# Fitting a nanobody to a Bacillus group-specific protein

A loop phenylalanine stood out at this site on the Bacillus group-specific protein, beside strands bearing a mix of greasy, polar and charged side chains. All structures and binding changes described here were computed, and none was measured at the bench.

Target sequence: MDIRYDRYELLELFESEPEDFLIEGAGVYLYRKMDQLGFKVIMIMSVYENTIKLSLSYNEGCVFDVNMEFVERVYTRNEALHIQCSEEKKAIEVRFKPHFAINIREF

Starting nanobody: QLQLVESGGGLVQAGGSMRLSCAASRNIHNFQMGWHRQAPGKQRELVAKIYDEMTYYADSVKGRFTISRDNTKNTVYLQMNSLKVEDTAVYYCAAFSLFDGRWYWGQGTQVTVSS

Numbering runs sequentially along each chain, not by an antibody scheme. Each variant was made from the baseline, the best design up to that point.

## CDR2 and the neighboring loops

The first swap, T55I, replaced a CDR2 threonine that had no lasting contact with the target. Computed binding went up, and I55 joined the baseline. It only grazed target L22, but binder M54 gained contact with target F21 and binder F99 a backbone hydrogen bond to target R32, so the benefit may have been indirect.

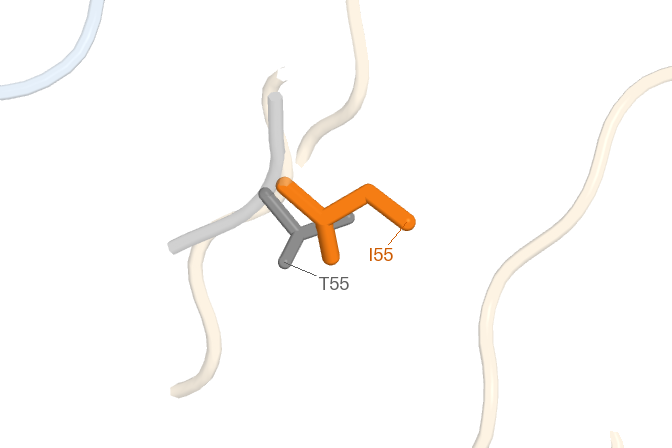
T55I, with the old side chain gray and the new one orange; target residues, blue in other close-ups, were too distant to draw. The close-ups each come from a single predicted structure, whose polar contacts are dashed; the text goes by what most predictions agree on, which may be fewer bonds.

Y51I, S97F and F99W came together. Y51 had rested on target F21, I44 and K53, S97 had brushed R32, and F99 had lain against K40, S57 and E60. Computed binding fell sharply, and no reliable pose emerged. Two bulkier CDR3 residues may have crowded the site, or the tyrosine may have been missed.

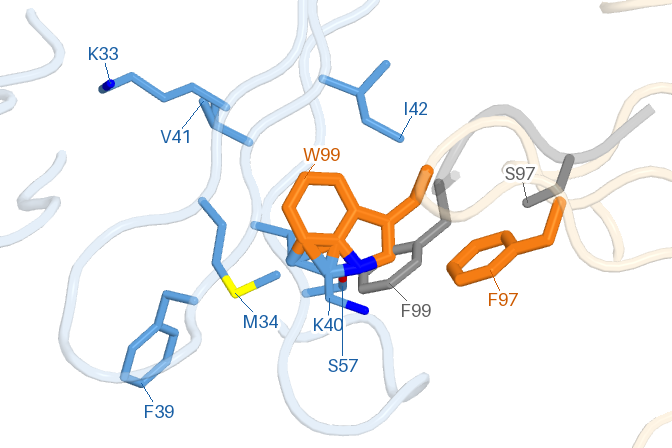
F99W and S97F, with target K40, I42 and S57.

Next were H29W, E53G and Y56Q. The histidine had touched target C62 and D65, the glutamate had paired with target K53, and the tyrosine had covered I23. This variant lost much of its computed binding. W29 and Q56 still reached target C62 and I23, but glycine could not form the salt bridge, a plausible cost.

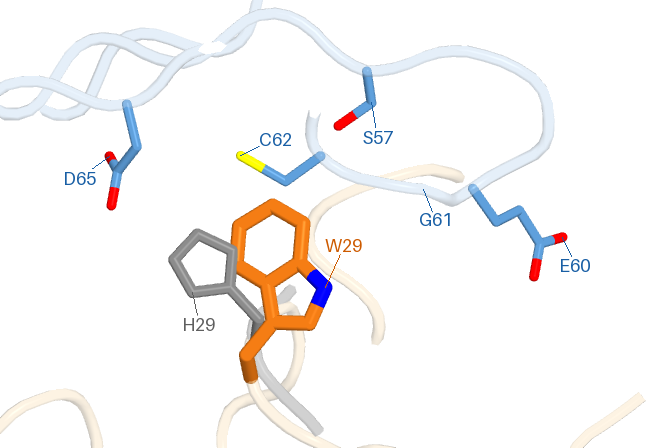
H29W, with target E60, C62 and D65.

## CDR1 and CDR3 across the strands

R26Y, N30M and G101V altered a salt bridge to target E60, a hydrogen bond to S57 and a glancing contact with R32. Computed binding went far down. Y26 hydrogen-bonded to target E60, M30 met I42 and C62, and V101 met E19 and R32. The extra packing apparently could not offset the losses, which included the charge pair.

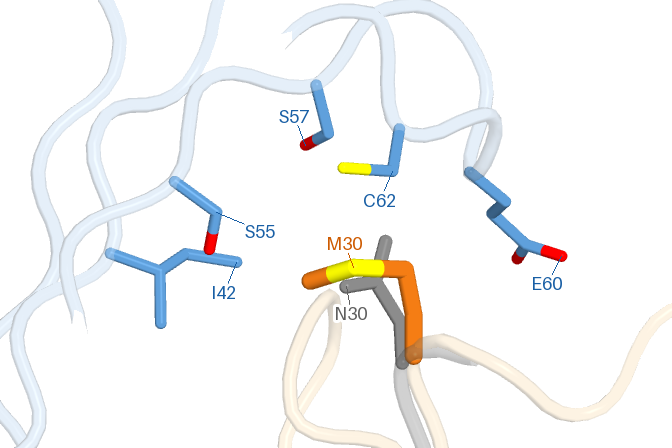
N30M, with target I42, S57 and C62.

Y56F, F96P and G101P changed the residues lying on target I23, on target F21 and L30, and at the edge of R32. The result was a steep drop in computed binding, with no dependable pose. Proline restricts the backbone, so two of them may have distorted CDR3.

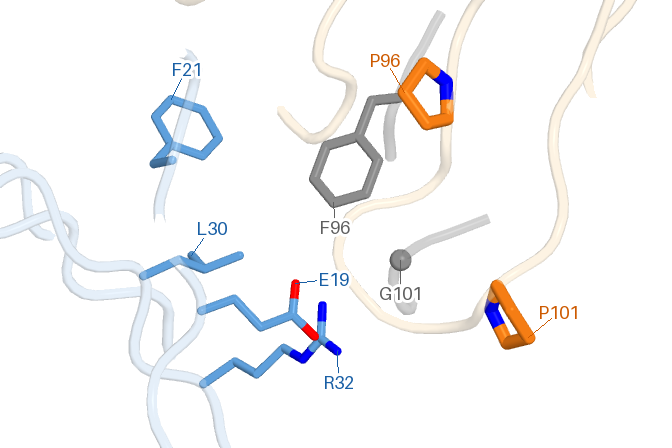
F96P and G101P, with target E19, F21, L30 and R32.

Another variant combined Y51W, S97T and L98F. Y51 and L98 had shared target F21 and I44, the leucine also reaching target L30 and I42, while S97 had skimmed R32. Computed binding plunged, and the nanobody could not be placed with confidence. Larger rings perhaps overfilled this hydrophobic patch.

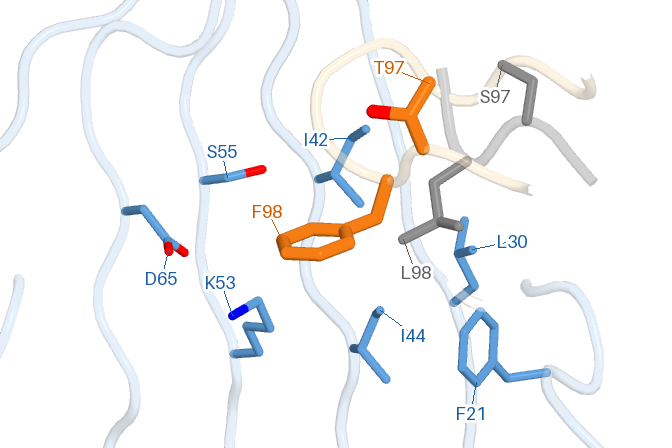
L98F and S97T, with target F21, L30, I42 and I44.

F99A alone removed the ring that had lain along target K40, S57 and E60. Computed binding went down. Alanine kept the backbone hydrogen bond to target K40 but lost the one to R32 along with the packing, suggesting that the ring was useful in this baseline.

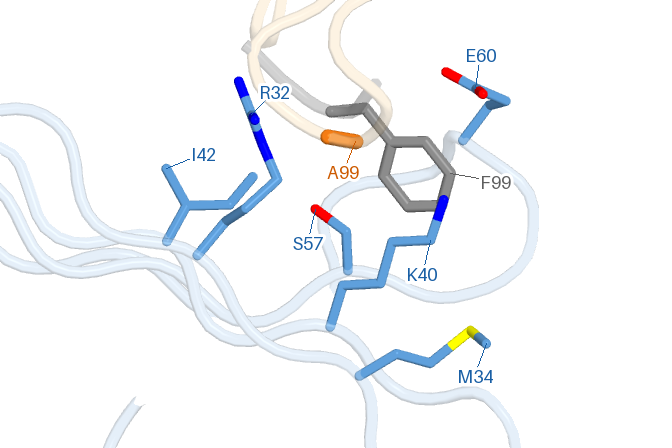
F99A, with target R32, K40, S57 and E60.

R26N, H29I and K49W replaced the partners of target E60, of C62 and D65, and of the L22 backbone. A large fall in computed binding followed. The pose shifted, N26 and I29 held no stable contacts, and W49 touched target L22 without a hydrogen bond. Losing polar anchors on both sides probably loosened the fit.

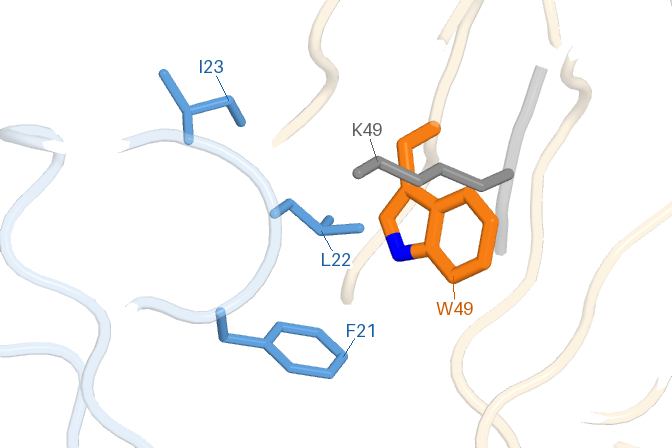
K49W, with target F21, L22 and I23.

R26N also appeared with N30Q and F99Q, at positions that had paired with target E60, bonded to S57 and covered K40, S57 and E60. Computed binding dropped heavily. Q30 bonded to target S55 and Q99 to the E60 backbone, but these bonds seemingly did not replace the salt bridge and the packing lost elsewhere.

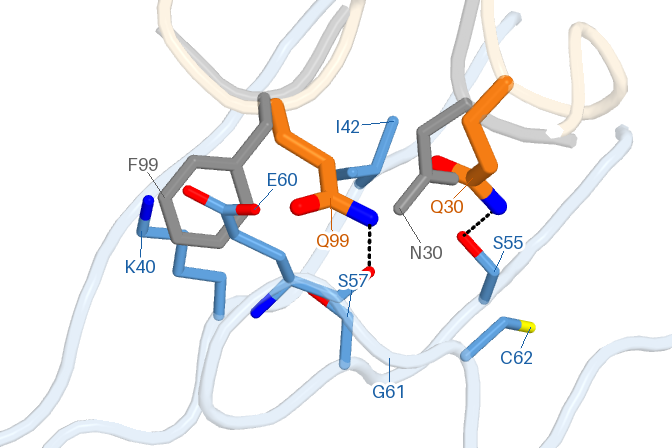
F99Q and N30Q, with target I42, S55 and E60.

H29R, N30L and F99A changed the histidine on target C62 and D65, the asparagine bonded to S57, and the ring over K40. Computed binding rose, and all three entered the baseline. R29 formed a salt bridge with target D65, and both it and binder L30 leaned on target C62. Since F99A alone had hurt, the CDR1 pair likely supplied the gain, though neither swap was isolated.

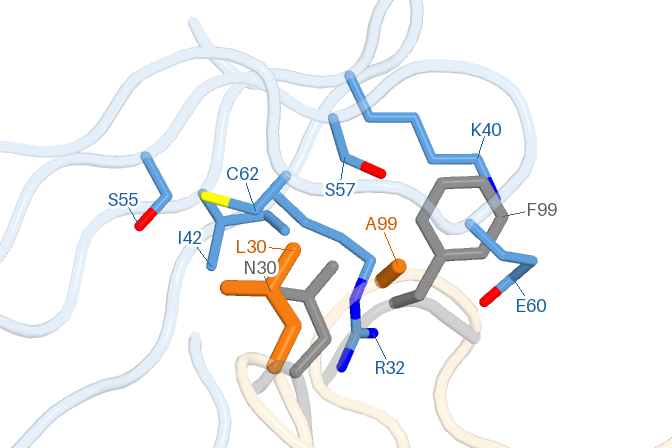
F99A and N30L, with target K40, S57 and C62.

## Around target F21 and the serine-lined strand

R29K, Q32Y and F96T involved the salt bridge to target D65, a glutamine touching F21 and bonding to the L22 backbone, and a ring on target L30. Computed binding declined. Lysine preserved the bridge, so likelier causes were the hydrogen bond missing from Y32 and the loss of contact with target L30 by binder T96 and L98.

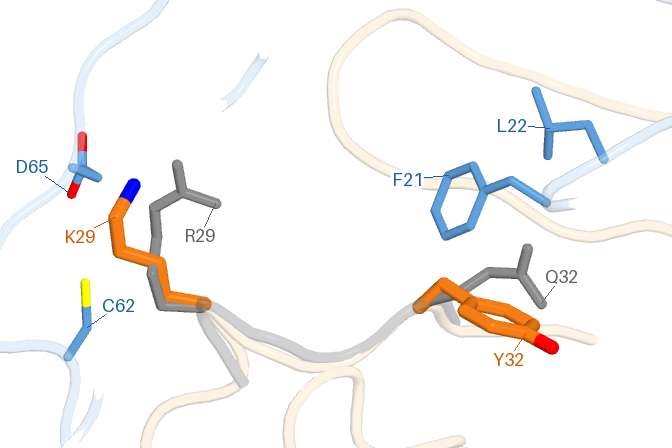
R29K and Q32Y, with target F21, L22, C62 and D65.

Q32I changed only that glutamine beside target F21 and L22. It sent computed binding far down. Isoleucine touched both residues but could not bond to the backbone, hinting that this spot preferred a slender polar side chain.

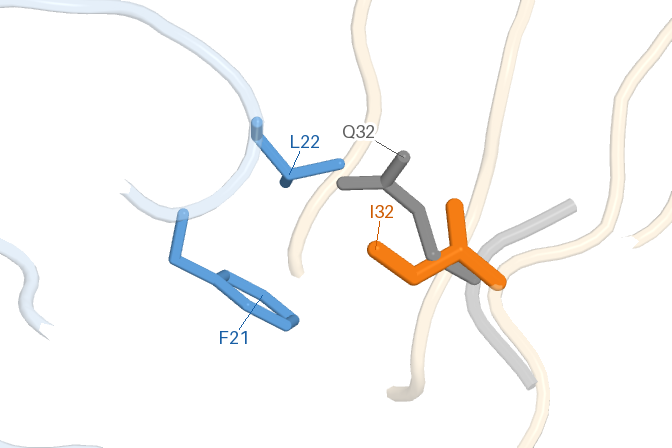
Q32I, with target F21 and L22.

L30E, Y56P and F96N replaced residues resting on target C62, on L22 and I23, and on target L30. Computed binding suffered badly. E30 bonded to target S57 and P56 still met I23, but N96 made no lasting contact. As with threonine at 96, binder L98 also left target L30, so the ring may have supported that cluster.

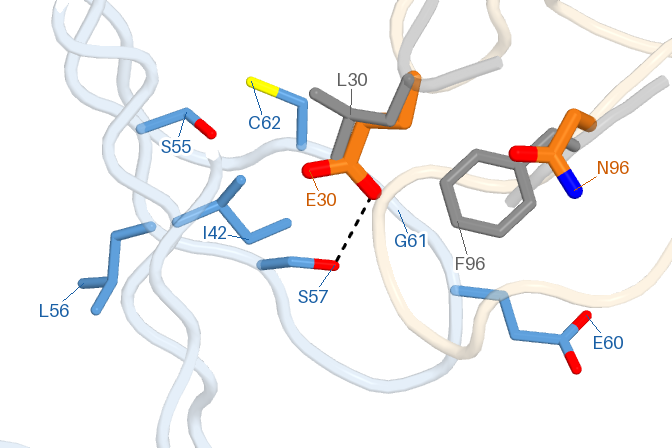
L30E and F96N, with target S55, S57 and C62.

## Target E60 and its surroundings

Of I28V, Y56L and D100N, the first changed a residue with no stable contact, the second a ring on target L22 and I23, and the third an acid close to target E60. Computed binding went up, making this the baseline. L56 kept target I23, V28 remained out of contact, and N100 hydrogen-bonded to target E60. Trading repulsion for a hydrogen bond seemed the simplest explanation, although the swaps were not tested separately.

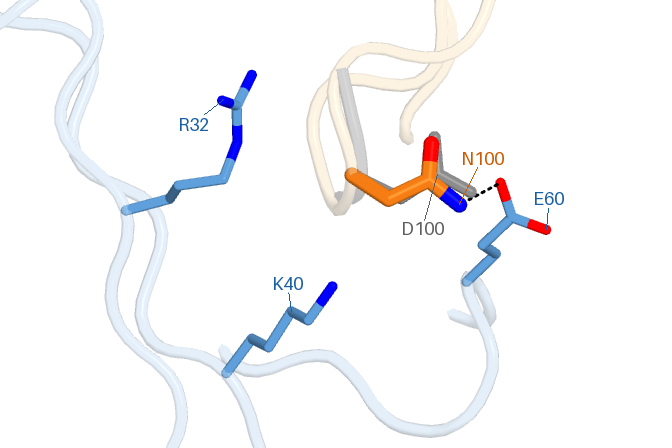
D100N, with target R32, K40 and E60.

L30R replaced the binder leucine that by then lay across target S55, S57 and C62. Computed binding collapsed, leaving no trustworthy pose. A long, charged side chain probably could not settle where leucine had fitted.

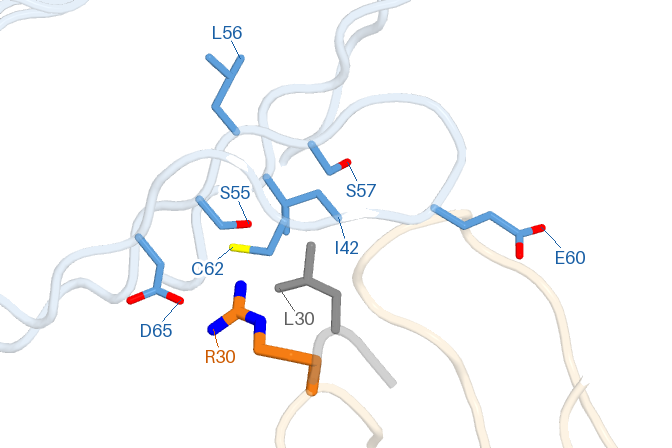
L30R, with target I42, S55, S57 and C62.

K49L, A99F and G101Q changed the lysine bonded to target L22, the alanine against E60 and the glycine near R32. Computed binding ended far lower. F99 regained its packing and Q101 bonded to target E19 and R32, but L49 lost the backbone bond and CDR1 shed contacts with target N59, E60 and S55. Those losses may have outweighed the additions.

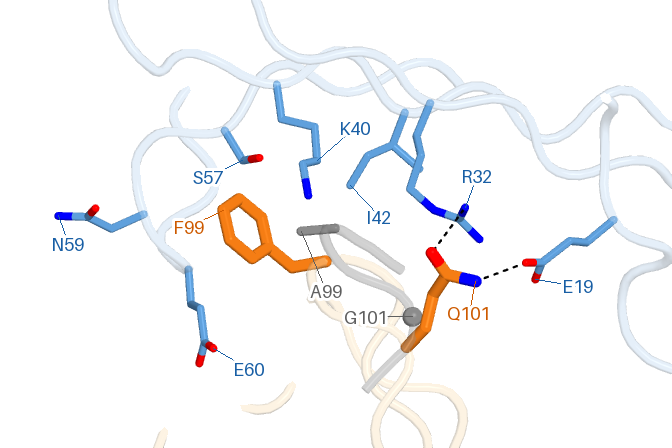
A99F and G101Q, with target E19, R32, K40 and E60.

## The hydrophobic patch and its rim

K49A, L98K and Y104H altered the bond to target L22, the leucine on F21, I42 and I44, and a hydrogen bond to E60. Computed binding went down steeply, and no convincing pose was found. Burying a lysine among hydrophobic residues would be costly, though any of the swaps could have contributed.

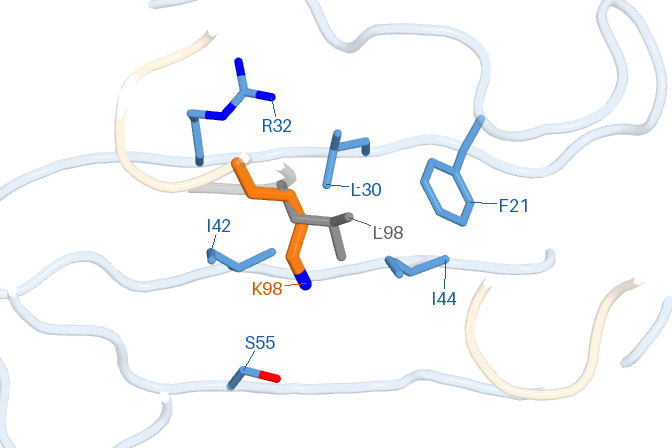
L98K laid onto the earlier pose, with target F21, L30, I42 and I44.

F31Y, Q32W and M54F enlarged residues that had touched target E60, F21 and L22, and, for the methionine, K53 as well. The loss in computed binding was large. W32 reached target F21 and I44, but Y31 lost contact, F54 kept only L22, and binder R26 and K49 lost their salt bridge and backbone bond. The added bulk may have pushed those anchors away.

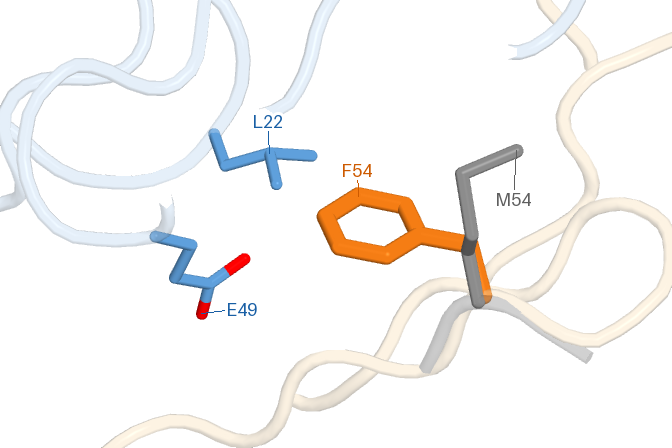
M54F, with the old binder laid onto the new pose beside target L22 and E49.

## What the target asked of a binder

The best design carried I28V, H29R, N30L, T55I, Y56L, F99A and D100N. Its computed binding was far above the start's, and its interface was confidently predicted.

Final nanobody: QLQLVESGGGLVQAGGSMRLSCAASRNVRLFQMGWHRQAPGKQRELVAKIYDEMILYADSVKGRFTISRDNTKNTVYLQMNSLKVEDTAVYYCAAFSLANGRWYWGQGTQVTVSS

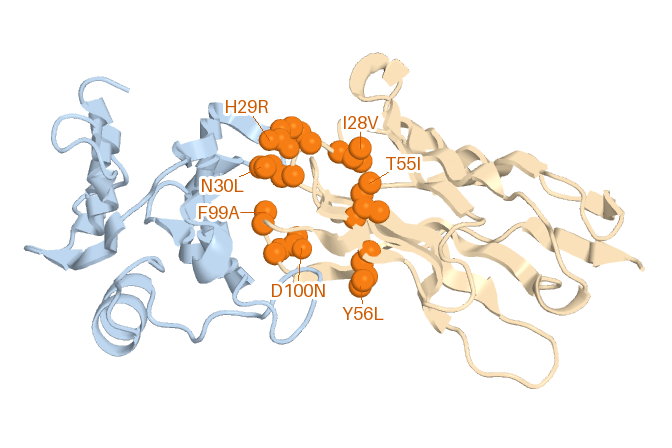
The final complex, with the target pale blue, the binder pale orange and the changed side chains as orange spheres.

The predictions favored a hydrophobic center, with binder Y51, M54, F96 and L98 covering target F21, L30, I42 and I44, and a leucine at binder position 30 lying over target S55, S57 and C62. Around it they favored complementary charges: binder R26 with target E60, R29 with D65, and binder D52 and E53 with target K53. They also leaned toward a neutral hydrogen-bonding residue at binder position 100, lysine at 49 for the target L22 backbone, and glutamine at 32, although the final model no longer showed that glutamine's hydrogen bond, leaving the preference partly unexplained.

Variants fared poorly in prediction when they broke salt bridges, put charge at binder positions 30 or 98, enlarged the central side chains or added prolines to CDR3. Most of that evidence came from combined swaps, so the firmest single warnings were against Q32I and L30R.